Editing an antibody Fv against trigger factor

The target is the FKBP-type PPIase domain of Mesomycoplasma hyopneumoniae trigger factor.

Target sequence: GDVINFNFKGFIDDEPFDGGEGENFDLRIGSNSFIAGFEEQLVGLEIKKEADIYVTFPENYQVHTYANKKARFRVKINKIKENQPA

Starting Fv, numbered sequentially along each chain: VH: EVQLVQSGAEVKKPGESLKISCKGSGYTSTLYDIGWVRQMPGKGLEWMGMIDLSDSKAYYSEKFKVQVTISADKSISTAYLQWSSLKASDTAMYYCARLPGWGNPEKHYWGQGTLVTVSS VL: DIVMTQTPLSLSVTPGQPASISCRSSQSLLSEENKIELHWYLQKPGQSPQLLIYEASNRASGVPDRFSGSGSGTDFTLKISRVEAEDVGVYYCMQFVQSLPTFGQGTKVEIK

Structure prediction before any mutation:
Amino acid sequence: GDVINFNFKGFIDDEPFDGGEGENFDLRIGSNSFIAGFEEQLVGLEIKKEADIYVTFPENYQVHTYANKKARFRVKINKIKENQPA
Amino acid sequence: EVQLVQSGAEVKKPGESLKISCKGSGYTSTLYDIGWVRQMPGKGLEWMGMIDLSDSKAYYSEKFKVQVTISADKSISTAYLQWSSLKASDTAMYYCARLPGWGNPEKHYWGQGTLVTVSS
Amino acid sequence: DIVMTQTPLSLSVTPGQPASISCRSSQSLLSEENKIELHWYLQKPGQSPQLLIYEASNRASGVPDRFSGSGSGTDFTLKISRVEAEDVGVYYCMQFVQSLPTFGQGTKVEIK
Repeated sequence: GDVINFNFKGFIDDEPFDGGEGENFDLRIGSNSFIAGFEEQLVGLEIKKEADIYVTFPENYQVHTYANKKARFRVKINKIKENQPA
Repeated sequence: EVQLVQSGAEVKKPGESLKISCKGSGYTSTLYDIGWVRQMPGKGLEWMGMIDLSDSKAYYSEKFKVQVTISADKSISTAYLQWSSLKASDTAMYYCARLPGWGNPEKHYWGQGTLVTVSS
Repeated sequence: DIVMTQTPLSLSVTPGQPASISCRSSQSLLSEENKIELHWYLQKPGQSPQLLIYEASNRASGVPDRFSGSGSGTDFTLKISRVEAEDVGVYYCMQFVQSLPTFGQGTKVEIK
């Protein structure tokens, strides 16, 4: 699957949370390595434009601060790497 | 940069109370957990418990849940570990730690440790 | 609680030779986000623990490439391709797939 490179910053009740931000993060679509629902919303966004993605952390998430919490991720896609020759 | 700075070493007698601290800096949000880890002399690392700084709710390993109290003061980003009545067996190094949240999986932070010595 | 079992509990290694440490968990360490929540720490004498490997196989920043991690499910391995004097200390595996982590017993590595 394609790899999306993006920046993100996460908020719970409008407060930034620890580990909720990253720059130049690579996510392979189909890996399911982000919170459920995140990939689907990311794929629909325009490159180089800020957008908000809304997800809910799992009930059994290991960091209690985030478990079962609704999060807003402000994202910006930097580039999309397709599996194509240069 | 996130740092965890612990209170200094303690020398106590059995039966005395003690409260040691772990102050976080470099991030002002209260949306994280702080854990406490014990290391008895010559022994391995043991997680004692964790505290959610945002609501001050602590959760403990079964081994430690009646032996210590974990608390927090989120206004100064500080977690505490306390004993109401120390025993000689409480002699150990105590670390606080902050494990990664989402998106930054290598961000593991540890305090410098607080040596607690309990002897008559 | 998830029980973490390390073998061996101690190693005495000739400098320049490889070392291998095994860690087994009582249940799978794969999270709902398909991340392997198995981490390796080194505690050098007199120091706080420091992260070597996160999520089973990723080296933390600044960790030499002679360190590598592998494994999945319940079986994990840390390898040091050529042990150096600065590698002495106690190595711990740790799970963080649940809200309270647990450590293995530790493996003491020394130079002979």

Every structure and every change in binding here is a prediction, not a measurement.

1. The candidate changes VH Y to I at position 27 and G to N at 101. Predicted engagement of the target wanes sharply, and no reliable pose emerges. VH Y27 had hydrogen-bonded to the target backbone from P16 to D18 while resting against F17 and D18. Isoleucine lacks its hydroxyl, and asparagine may crowd the loop, so either edit could be responsible.

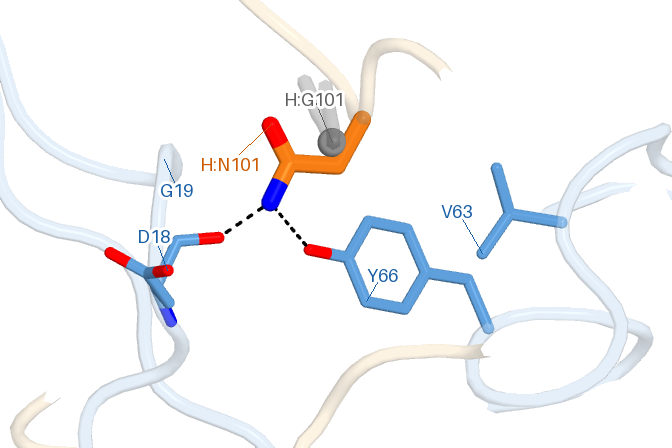
VH G to N at position 101 near target D18 and Y66, with old side chains gray, new ones orange and target residues blue. Here and below, any dashes link polar atoms that lie close in one sampled model; some don't hold up in repeat predictions, and the text doesn't count them.

2. Next come VH G to R at position 103 and N to T at 104. Here is the call: predicted binding is up, and this becomes the working design. Position 103 trades a backbone hydrogen bond with target G19 for one to the S33 backbone, plus packing against F25 and F34. Arginine's long stem plausibly suits those rings. Position 104 shifts from target G19 to D18.

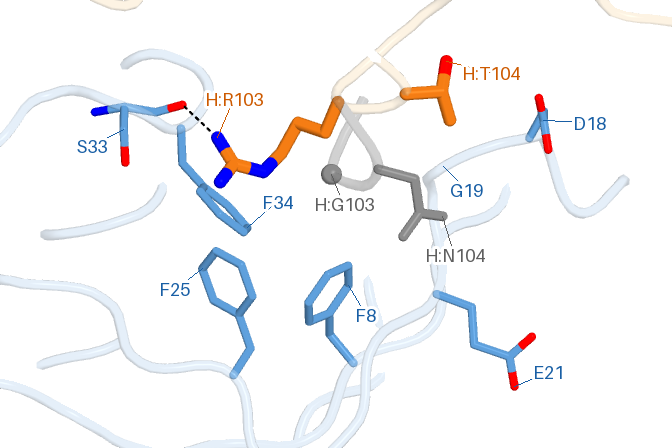
VH G to R at position 103 and N to T at 104, with target D18, F25, S33 and F34.

3. VH takes S to H at position 29, W to V at 102 and R to Y at 103. This candidate should bind far less tightly than the working design, and its placement is uncertain. VH W102 had nestled among target F17, F34, I35, F57, Y66 and F73. Valine probably cannot fill that hydrophobic pocket, though the other edits may contribute.

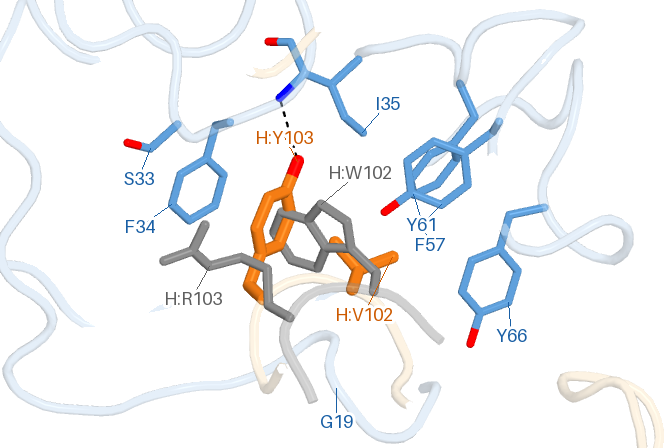
VH W to V at position 102 and R to Y at 103, with target F34, I35 and F57.

4. The edits are VH D to E at position 33 and VL E to S at 32. Modelled engagement intensifies, and both are kept. One carbon longer, VH E33 retains its hydrogen bonds to the backbone of target H64 and T65, and exchanges a bond to the T65 side chain for one to H64. VH M50 also settles against H64. VL position 32 only grazes the target either way, so its share is unclear.

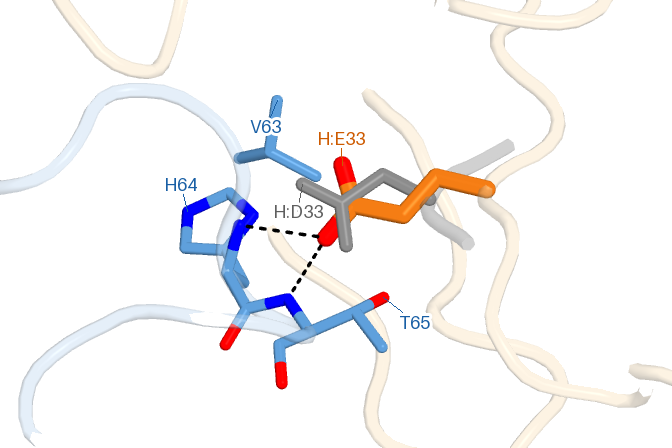
VH D to E at position 33, with target V63, H64 and T65.

5. VH takes L to K at position 31 and L to V at 99. The call: predicted binding is about flat, so neither is kept. VH K31 still lies against target F17 and T65, swaps E15 for I12 and forms a salt bridge with D13. The cost of pulling those charges from water may cancel the gain. Position 99 makes no lasting contact.

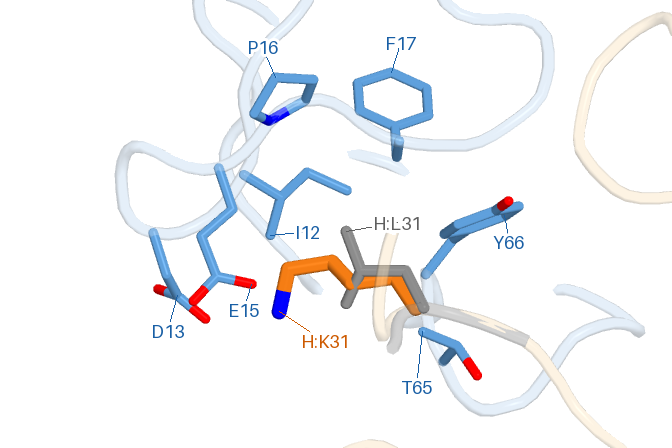
VH L to K at position 31, with target I12, D13 and F17.

6. This candidate combines VH S to T at position 29, L to V at 99 and H to N at 108. It should bind more tightly, and all three edits carry forward. Where serine had only brushed the target, VH T29 hydrogen-bonds to E15 and the P16 backbone. VH E33 also gains a bond to target T65. Threonine's methyl may steady its hydroxyl, but the other edits, despite little or no contact, could help indirectly.

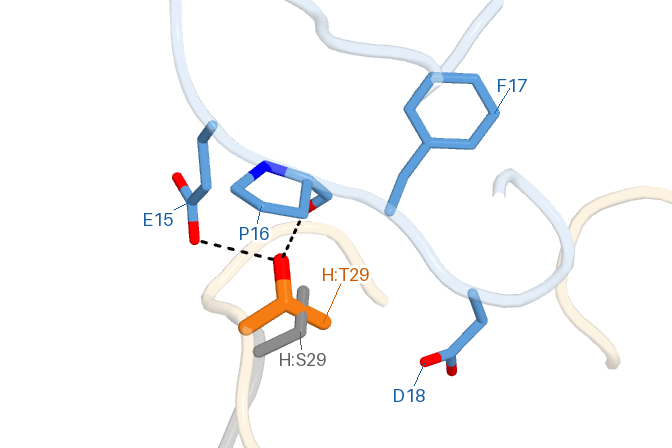
VH S to T at position 29, with target E15 and P16.

7. VH takes T to N at position 30, E to Y at 33 and R to H at 98. Computed engagement falls steeply, leaving no dependable pose. The edits put three polar anchors at risk: hydrogen bonds to target E15, the network around H64 and T65, and a salt bridge to D18.

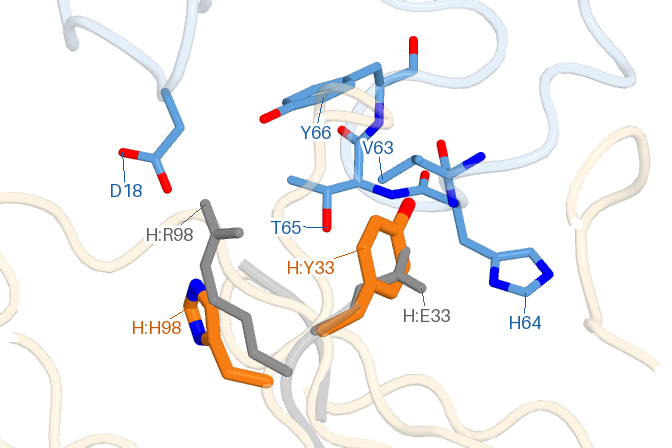
VH E to Y at position 33 and R to H at 98, overlaid on the earlier pose beside target D18, H64 and T65.

8. The edits are VH D to G at position 52, VH R to Y at 98 and VL S to T at 32. The call: expected binding is roughly level, and the working design stays. Glycine gives up a hydrogen bond to target T65. VH Y98 hydrogen-bonds to target D18 while VH K107 takes over the salt bridge, which may cushion the loss of arginine.

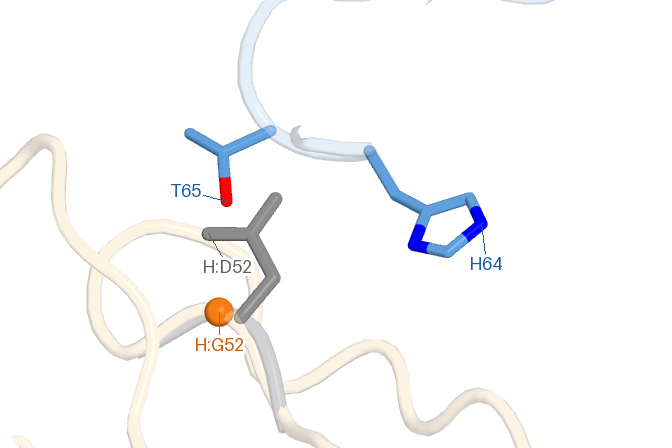
VH D to G at position 52, with target H64 and T65.

9. Here VH T to S at position 29 and E to L at 33 join VL E to Q at 37. The candidate should bind much less tightly. VH L33 still touches target V63 and T65, but its hydrocarbon side chain cannot reproduce glutamate's hydrogen bonds. VH S29 also loses the bonds to target E15 and P16. Both losses plausibly matter, while VL position 37 stays peripheral.

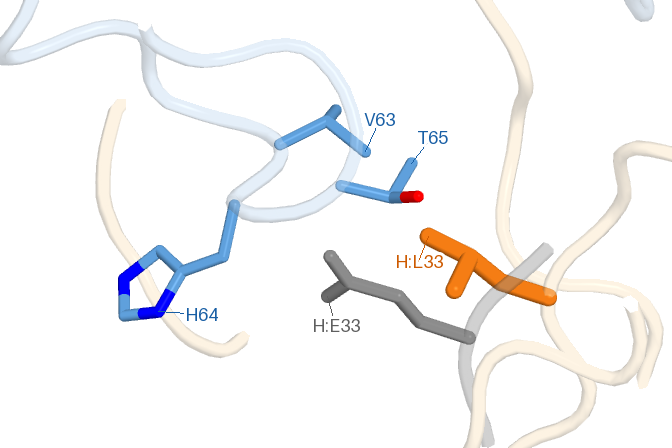
VH E to L at position 33, with target V63, H64 and T65.

10. The candidate carries VH M to Y at position 50, VH G to N at 101 and VL S to D at 99. Predicted engagement drops heavily, with no trustworthy pose. VH M50 had leaned on target H64 and VL S99 had hydrogen-bonded to it, so added bulk or charge may fit poorly. VH N101 also featured in candidate 1, making it suspect, though not isolated.

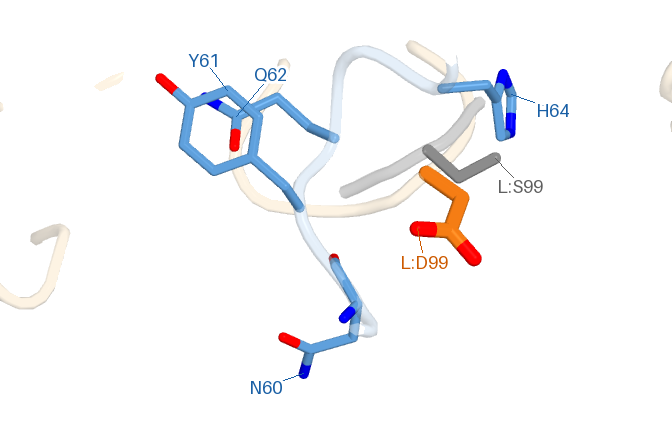
VL S to D at position 99, overlaid on the earlier pose beside target Q62 and H64.

11. VH takes T to A at position 29 and S to N at 54. The call: predicted binding is far down. Alanine has no hydroxyl, and the bonds to target E15 and P16 disappear. VH S54 had only skimmed target T65, so position 29 is the likelier cause.

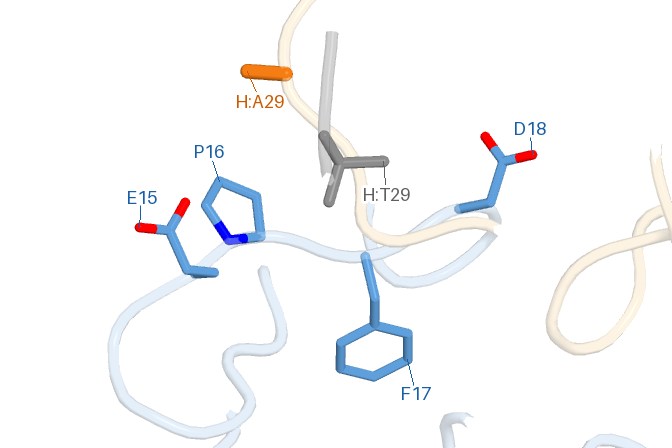
VH T to A at position 29, with target E15 and P16.

12. The edits are VH M to L at position 50, VH R to G at 103 and VL E to Y at 33. This candidate should hold the target far more weakly. VH L50 nearly loses target H64, and VH G103 recovers its bond to target G19 but abandons S33 and F34. VL Y33 moves its hydrogen bond from target Y61 to Q62 and also leaves S33. The damage may be shared.

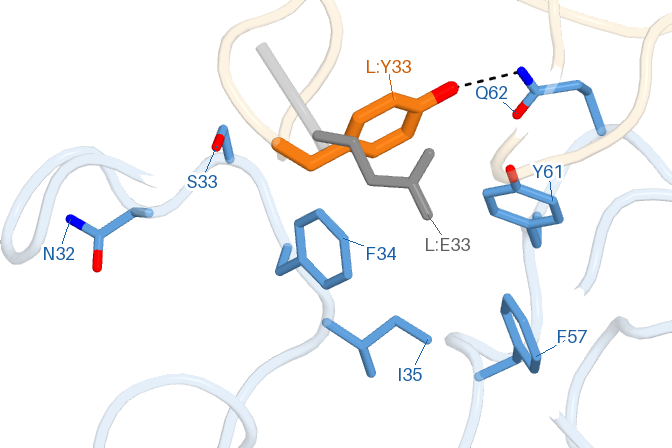
VL E to Y at position 33, with target S33, Y61 and Q62.

13. VH takes L to K at position 31 and R to V at 103. Modelled engagement weakens greatly. Lysine again pairs with target D13. Valine touches target F8 and F34 but loses the bond to the S33 backbone, and neighbouring VH W102 loses contact with target F17 and G19. Since lysine was tolerated in candidate 5, suspicion falls on valine.

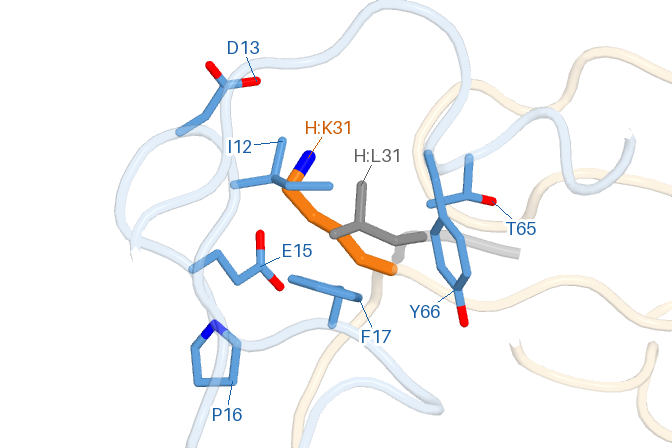
VH L to K at position 31, with target I12, D13, E15 and F17.

14. Next are VH L to I at position 31, VH Y to L at 59 and VL E to P at 33. The call: computed binding is sharply down, and the pose is unresolved. VH Y59 had rested on target H64, and VL E33 had hydrogen-bonded to target Y61. Losing the ring, constraining a loop with proline or reshaping the contact with target F17 could each hurt.

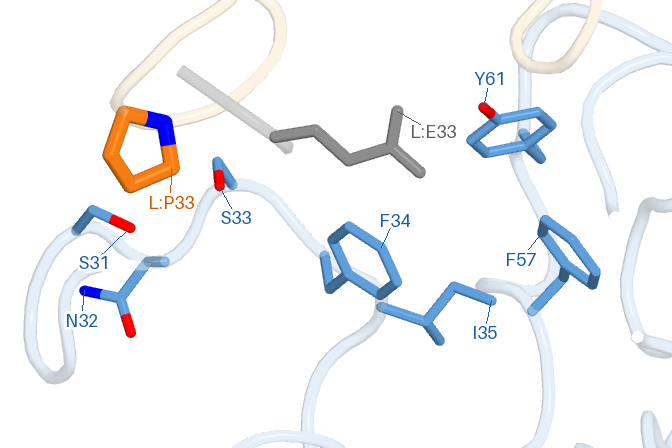
VL E to P at position 33, overlaid on the earlier pose beside target S33 and Y61.

15. The candidate pairs VH W to V at position 102 with VL Q to L at 98. It should bind far less tightly. Valine reaches only target Y61 and Y66, giving up tryptophan's contacts with F17, F34, I35, F57 and F73. VL position 98 hardly meets the target before or after, so the vacated pocket is the probable explanation.

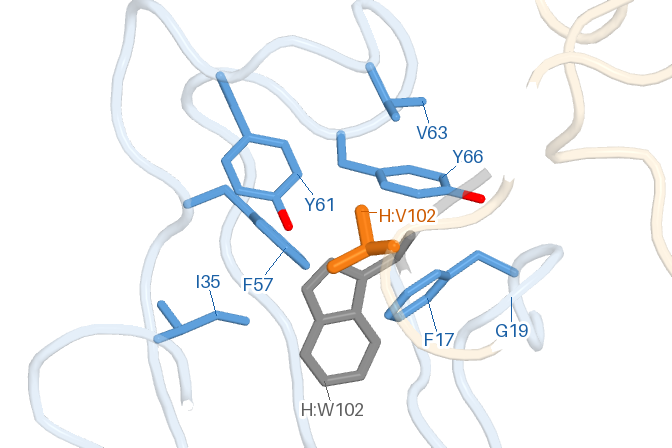
VH W to V at position 102, with target F17, I35, F57, Y61 and Y66.

16. The edits are VH Y to L at position 59 and VL S to D at 32. Expected engagement wanes severely, without a convincing pose. As in candidate 14, the ring against target H64 is removed. VL position 32 had little contact and earlier accommodated an acidic residue, which points tentatively to the VH edit.

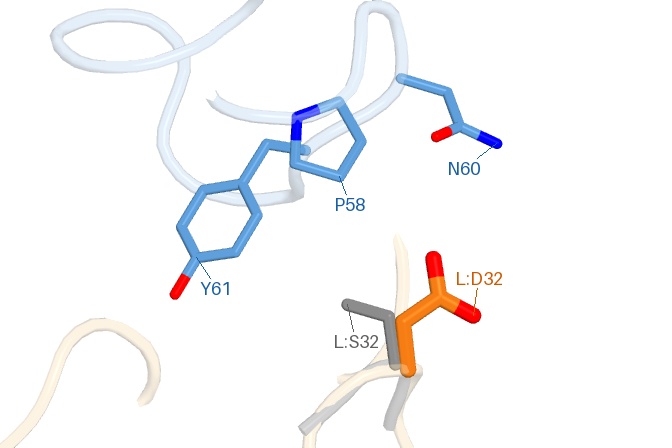
VL S to D at position 32, overlaid on the earlier pose beside target P58, N60 and Y61.

The best design is candidate 6, predicted to bind far better than the start, with moderate confidence in its interface. Its VH carries S to T at position 29, D to E at 33, L to V at 99, G to R at 103, N to T at 104 and H to N at 108. Its VL carries E to S at 32.

Final sequence: VH: EVQLVQSGAEVKKPGESLKISCKGSGYTTTLYEIGWVRQMPGKGLEWMGMIDLSDSKAYYSEKFKVQVTISADKSISTAYLQWSSLKASDTAMYYCARVPGWRTPEKNYWGQGTLVTVSS VL: DIVMTQTPLSLSVTPGQPASISCRSSQSLLSSENKIELHWYLQKPGQSPQLLIYEASNRASGVPDRFSGSGSGTDFTLKISRVEAEDVGVYYCMQFVQSLPTFGQGTKVEIK

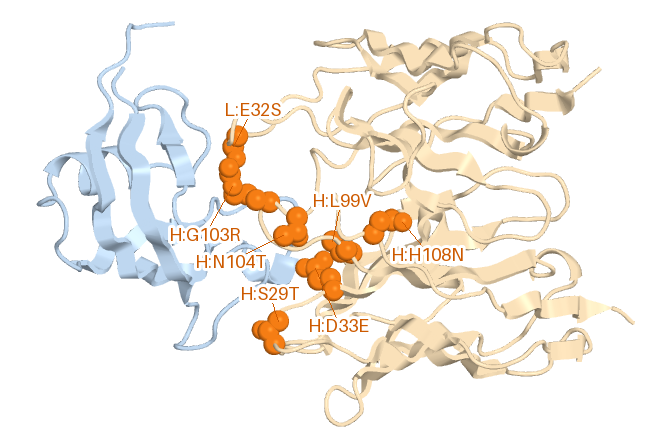
The final complex, with the target pale blue, the binder pale orange and side chains changed from the start as orange spheres.

The predictions favor a large aromatic, VH W102, in the target's hydrophobic pocket, beside a long side chain that both packs and hydrogen-bonds, VH R103. Around them, they favor threonine at VH 29 for target E15 and P16, and glutamate at VH 33 for target H64 and T65, supported by VH M50 and Y59. VH positions 52 and 98 appear to allow some change.

Because the edits came in groups, the cautions are inferences: avoid shrinking VH 102 or 103, removing the hydrogen-bonding groups at VH 29 or 33, or introducing asparagine at VH 101 or leucine at VH 59.